# Nanobody variants against ribosomal protein L14

A tryptophan, with its broad ring and hydrogen-bonding NH, stands out on a mostly helical patch of the eukaryotic 60S ribosomal protein L14, the target of this nanobody.

Target sequence: MGFTRFVEVGRVVLINFGPDAGKLATIIDIVDGKRVLIDGPQSVTGIHRQVIGLRRVALTDIVVQKLPRNATQKNLLKAWTEQNTLESWKATAWAKKIQAKTARANLSDFDRFQVMVAKKQRSKIISDKLAQLA

Starting nanobody: DVQLVESGGGLVQPGGSLRLSCAASGFDFEYYYMGWFRQAPGKEREFIGTISWDGSRTWYAVSEKGRFTISRDNSKNTLYLQMNSLRPEDTAVYYCARVFAGGYGGDADYWGQGTLVTVSS

Predicted starting complex, target first:
Amino acid sequence: MGFTRFVEVGRVVLINFGPDAGKLATIIDIVDGKRVLIDGPQSVTGIHRQVIGLRRVALTDIVVQKLPRNATQKNLLKAWTEQNTLESWKATAWAKKIQAKTARANLSDFDRFQVMVAKKQRSKIISDKLAQLA
Amino acid sequence: DVQLVESGGGLVQPGGSLRLSCAASGFDFEYYYMGWFRQAPGKEREFIGTISWDGSRTWYAVSEKGRFTISRDNSKNTLYLQMNSLRPEDTAVYYCARVFAGGYGGDADYWGQGTLVTVSS
Repeated sequence: MGFTRFVEVGRVVLINFGPDAGKLATIIDIVDGKRVLIDGPQSVTGIHRQVIGLRRVALTDIVVQKLPRNATQKNLLKAWTEQNTLESWKATAWAKKIQAKTARANLSDFDRFQVMVAKKQRSKIISDKLAQLA
Repeated sequence: DVQLVESGGGLVQPGGSLRLSCAASGFDFEYYYMGWFRQAPGKEREFIGTISWDGSRTWYAVSEKGRFTISRDNSKNTLYLQMNSLRPEDTAVYYCARVFAGGYGGDADYWGQGTLVTVSS
């Protein structure tokens, strides 16, 4: 067993712990042997630019190519869009497995629209607004 | 404070067209994905489509069959939904939302109040 995913600028990671568990981020710089600087980018994944310990993330197979160190949020957004980073993640068996668990357990339809299937939708916000009539 | 305000709903005849608007304020609109949803009486919320931050990409629910077009004008902080060939089953409250993508915990974090579209003769 000899393959590894490298810690590198552009590597997409999944956060394992805390209130942000289950959200994606991109490594935009390496701080030291234990810590990296990540950005979601925030406007896509909800993860603001921050330093995080490598033990709190899982490395994915997805790497944003040719991403400069400390890329701005705008350039990171452009790179994700140009390289279909989100679509590439959603197509993985890992993401599909997670999405199936999430669909069983929560009310958000957001993740489902990335696979272009919208048979039945639930929303806490819409349900709360409609329930206020009662 | 993030605010999303839909407008443009109303009564329209079958086969007609309607353009909905969503005015956004309180955040840097040009950096965010946006989505349209609807909810018919007695039914669960239905995804219509989403648009990327710069408008370069859109995704639509298969059920829309090319009748609806999502666009945005980042200089006006406004999201649009063009609806054509309207049918009585399109009757619903239409919502815009600020959406997140990625991971298994992402969803919409802010919603508009909705605008009612009624398709009836």

Every structure and outcome here is computed, and none comes from an experiment. Each design is compared with the baseline, the best design so far. Residues are numbered sequentially along each chain, not by an antibody scheme, and all mutations are in the binder.

## 1. Y32L and Y33W

With Y32L and Y33W in CDR1, computed binding goes down. One tyrosine becomes a branched aliphatic residue and the other a larger aromatic. Neither this design nor the start can be placed reliably on the target, so contacts cannot explain the difference. The start remains the baseline.

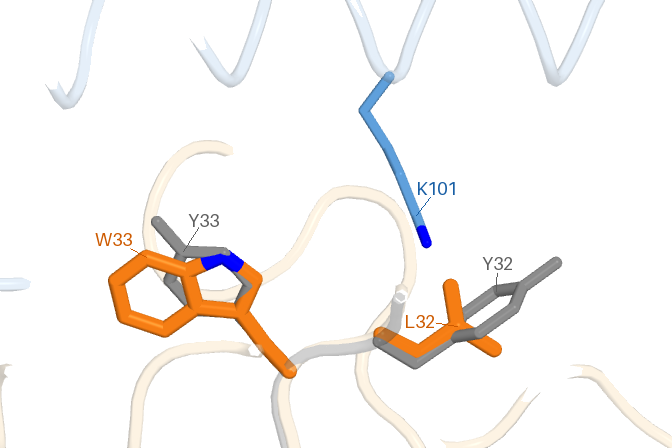
Y33W and Y32L with target K101, the old binder laid onto the new pose; old side chains are gray, new ones orange and target residues blue. Only one of the repeated predictions is pictured each time, with dashes for its possible hydrogen bonds; some don't hold up in repeat predictions, and the text doesn't count them.

## 2. W59S and F100V

Combining W59S in CDR2 with F100V in CDR3 gives a design predicted to bind worse. Both mutations remove aromatic surface that might cover the target, but the binding mode is uncertain before and after. Neither is kept.

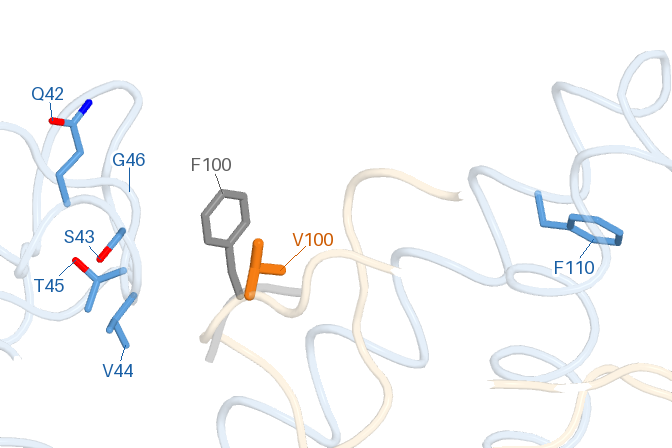
F100V with target Q42, S43, V44, T45, G46 and F110.

## 3. E30D and G103N

With E30D in CDR1 and G103N in CDR3, computed binding goes up sharply. The binder now takes a defined position, where its N103 rests against target K23 and T45 and hydrogen-bonds to the T45 backbone. Glycine has no side chain to do this.

Binder D30 has no consistent partner at this stage. That hints at a role for the asparagine, but the two mutations are not tested separately. Both enter the baseline.

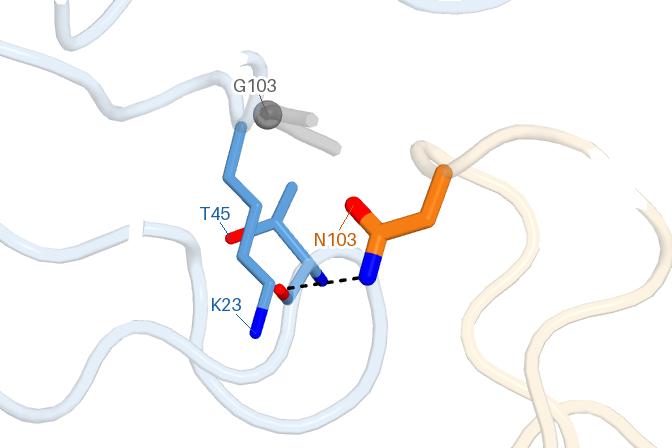
G103N with target K23 and T45, the old binder laid onto the new pose.

## 4. A101P

A101P, in CDR3, is predicted to stabilize the complex. The alanine uses only its backbone, hydrogen-bonding to target K90 and the backbone of target V44. Proline has no backbone NH and gives up the V44 bond, but it keeps the K90 bond and fits its ring against target V44 and L86 as the binder shifts. Nonpolar contact and a stiffer loop probably outweigh the loss. P101 is carried forward.

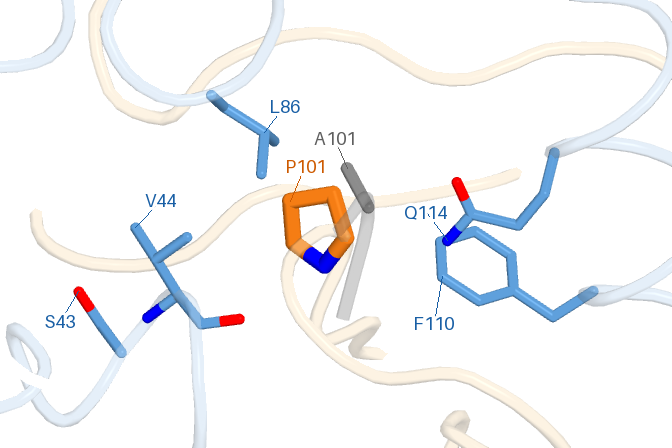
A101P with target S43, V44, L86, F110 and Q114, the old binder laid onto the new pose.

## 5. V99I and P101S

The CDR3 pair V99I and P101S sends computed binding far down. In the baseline, binder V99 only grazes target S43 and F110, while P101 lies against target V44 and L86. The variant has no dependable placement. Losing the proline ring is a plausible cause, though the larger isoleucine may also crowd the loop. The baseline stands.

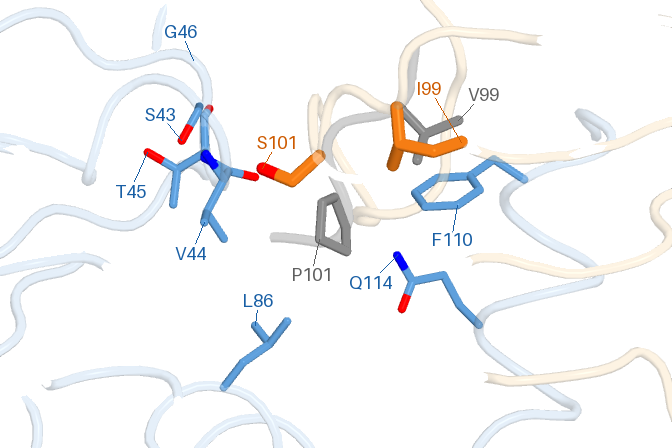
P101S and V99I with target S43, V44, L86 and F110, the variant laid onto the earlier pose.

## 6. F100Q

F100Q, alone in CDR3, is predicted to destabilize the complex severely. The phenylalanine covers target S43, V44 and G46, and with glutamine no clear binding mode remains. These small target residues likely offer a surface that suits a flat, nonpolar ring better than a flexible amide. F100 stays.

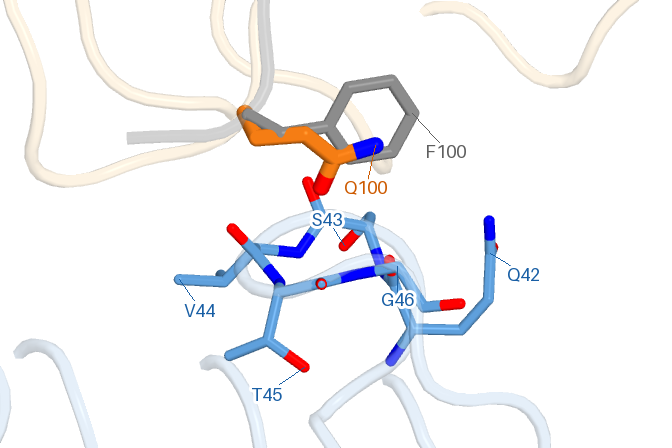
F100Q with target Q42 through G46, the variant laid onto the earlier pose.

## 7. S52N and T58S

With S52N and T58S in CDR2, the nanobody is predicted to bind better. Neither original residue has a steady contact. Afterward, N52 just brushes target T81, and S58 still has no partner.

The binder shifts, however, and its Y31 gains contact with target Q42 and S43, including a hydrogen bond to the Q42 backbone. The benefit may therefore be indirect, and it cannot be assigned to either mutation alone. Both join the baseline.

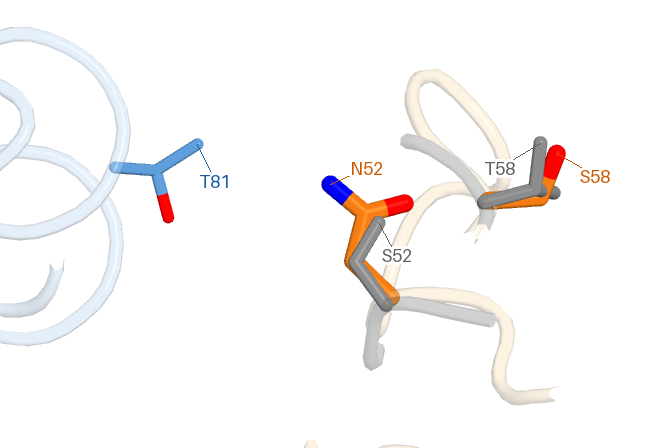
T58S and S52N with target T81.

## 8. Y31L

Computed binding falls steeply with Y31L in CDR1. The tyrosine spans target Q42, S43, Q73, K74 and L77 and hydrogen-bonds to the Q42 backbone. Leucine retains only the K74 and L77 contacts and a backbone hydrogen bond to S43.

As the binder moves, its Y32 and F100 stop packing against target Q42, and its R57 loses a bond to target T81. Tyrosine's reach and hydroxyl seem to help align the wider interface, and it is retained.

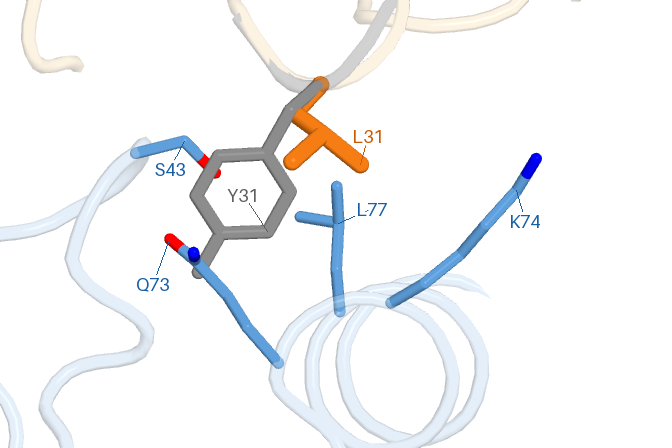
Y31L with target S43, Q73, K74 and L77, the old binder laid onto the new pose.

## 9. Y32E and R57G

A design carrying Y32E in CDR1 and R57G in CDR2 is predicted to bind far worse. Binder Y32 lies against target Q42 and S43 and hydrogen-bonds to Q42, while R57 bonds to target N84 and the T81 backbone. Glutamate lacks the ring and glycine the reach, and the variant finds no convincing position. Either loss could be responsible, and both mutations are dropped.

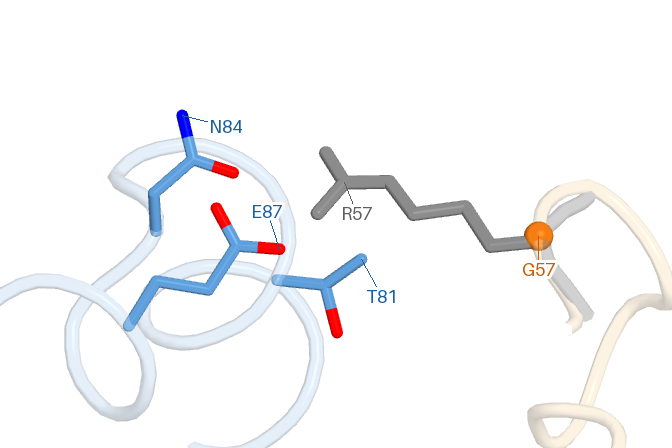
R57G with target T81, N84 and E87, the variant laid onto the earlier pose.

## 10. Y31T and Y32Q

Together, Y31T and Y32Q in CDR1 are predicted to destabilize the complex greatly. Both tyrosines cover target Q42 and S43 and hydrogen-bond to Q42, and without them the binder's position is unresolved. The replacements can also form hydrogen bonds, which suggests that polarity alone is insufficient here. The baseline is unchanged.

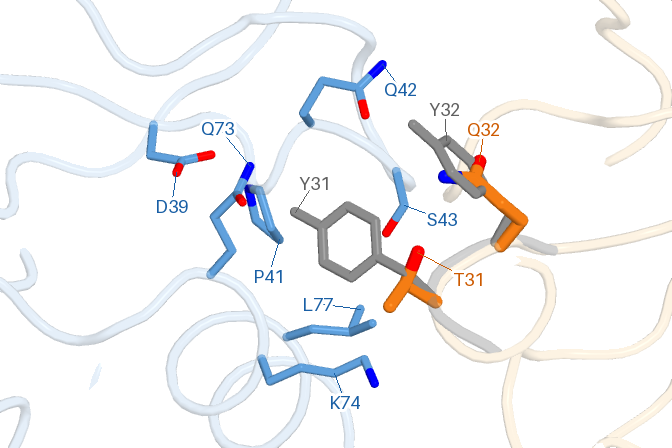
Y31T and Y32Q with target Q42, S43, Q73, K74 and L77, the variant laid onto the earlier pose.

## 11. W53I and V99S

W53I in CDR2 and V99S in CDR3 bring computed binding down heavily. The tryptophan leans on target L77 and K78 and hydrogen-bonds to target T81, whereas the valine only skims target S43. No reliable complex emerges for the variant. Isoleucine lacks the broad ring and its NH, a likely cost, although serine could also unsettle CDR3. Neither is adopted.

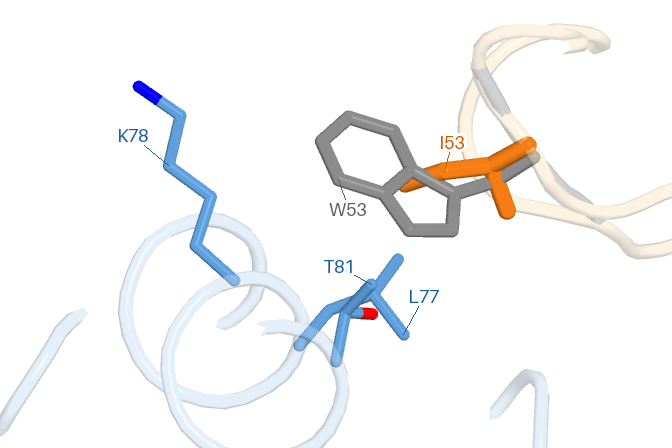
W53I with target L77, K78 and T81, the variant laid onto the earlier pose.

## 12. W53R and Y104H

With W53R in CDR2 and Y104H in CDR3, the nanobody is predicted to bind much worse. Arginine would bring a positive charge to the tryptophan's place beside target K78. Histidine is shorter than Y104, which hydrogen-bonds to target W89 and sits against target I98, Q99 and T102. The variant's placement is too uncertain to separate these possible costs, and the baseline holds.

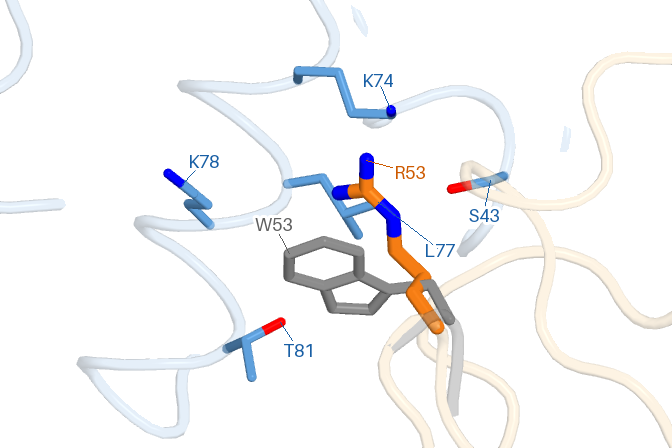
W53R with target S43, K74, L77, K78 and T81, the variant laid onto the earlier pose.

## 13. D30Q and W59H

Pairing D30Q in CDR1 with W59H in CDR2 produces a large drop in computed binding. In the current baseline, binder D30 forms a salt bridge with target K74, and W59 lightly touches target E87. Neither replacement holds a contact.

The binder shifts, so that its F100 gains target T45 but its Y31 loses the Q42 backbone bond and its packing against target Q42 and S43. The lost negative charge may be the cause, though W59H could contribute. Both are discarded.

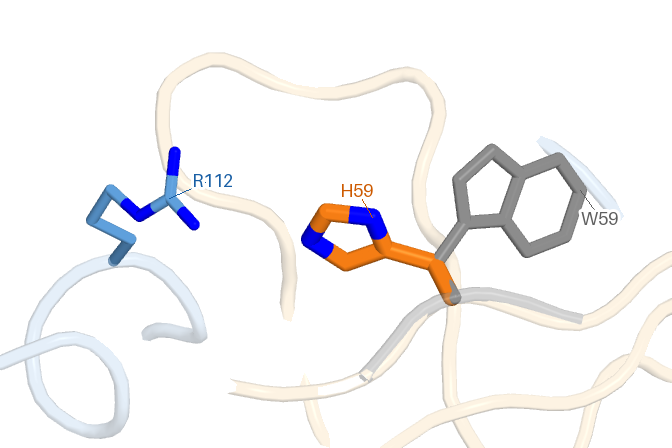
W59H with target R112, the old binder laid onto the new pose.

## 14. Y33P

Y33P, in CDR1, is predicted to destabilize the complex strongly. The tyrosine makes only glancing contact with target S43, V44, L77 and T81, which hardly explains why the variant loses a defined position. Proline may distort the backbone next to binder Y31 and Y32, or the tyrosine may support neighboring loops. Y33 remains.

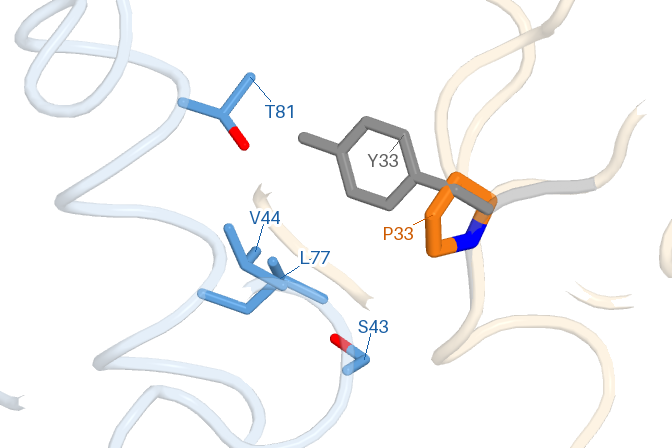
Y33P with target S43, V44, L77 and T81, the variant laid onto the earlier pose.

## 15. G102L

G102L, in CDR3, leaves computed binding about the same. Leucine preserves glycine's backbone hydrogen bond with target V44 and adds contact with target V44, T45, W80, L86, W89 and K90. Meanwhile, binder F100 loses its contact with target V44, which may offset the gain. The baseline keeps glycine.

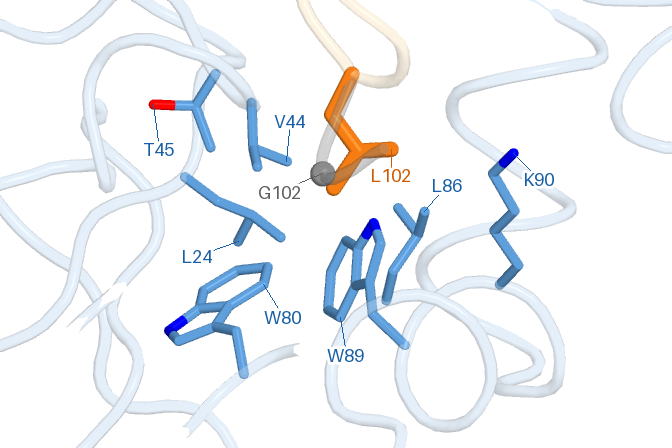
G102L with target L24, V44, T45, W80, L86, W89 and K90.

## What the predictions favor

Design 7 is the best overall. It carries E30D, S52N, T58S, A101P and G103N, has a confidently modelled interface, and is predicted to bind far better than the start.

Final nanobody: DVQLVESGGGLVQPGGSLRLSCAASGFDFDYYYMGWFRQAPGKEREFIGTINWDGSRSWYAVSEKGRFTISRDNSKNTLYLQMNSLRPEDTAVYYCARVFPGNYGGDADYWGQGTLVTVSS

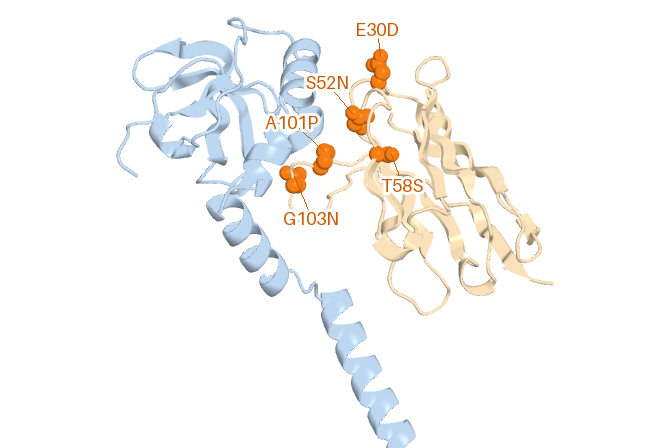
The whole final complex, with the target pale blue, the binder pale orange and side chains that differ from the start as orange spheres.

In CDR1, the predictions favor tyrosines at 31 and 32 to cover target Q42 and S43, with an acidic residue at 30 facing target K74. In CDR2, they favor tryptophan at 53 against target L77 and K78, and a long hydrogen-bond donor at 57 reaching target T81 and N84.

In CDR3, they favor an aromatic ring at 100 and proline at 101 around target V44, asparagine at 103 beside target T45, and tyrosine at 104 bonding to target W89. Position 102 bonds through its backbone and accepts glycine or leucine.

Single mutations support the preferences at binder positions 31, 100 and 101, while the others rest on paired changes and modelled contacts. The predictions argue against proline at 33, against removing the charges at 30 and 57, and against trading the interface's aromatic rings for smaller or more polar side chains.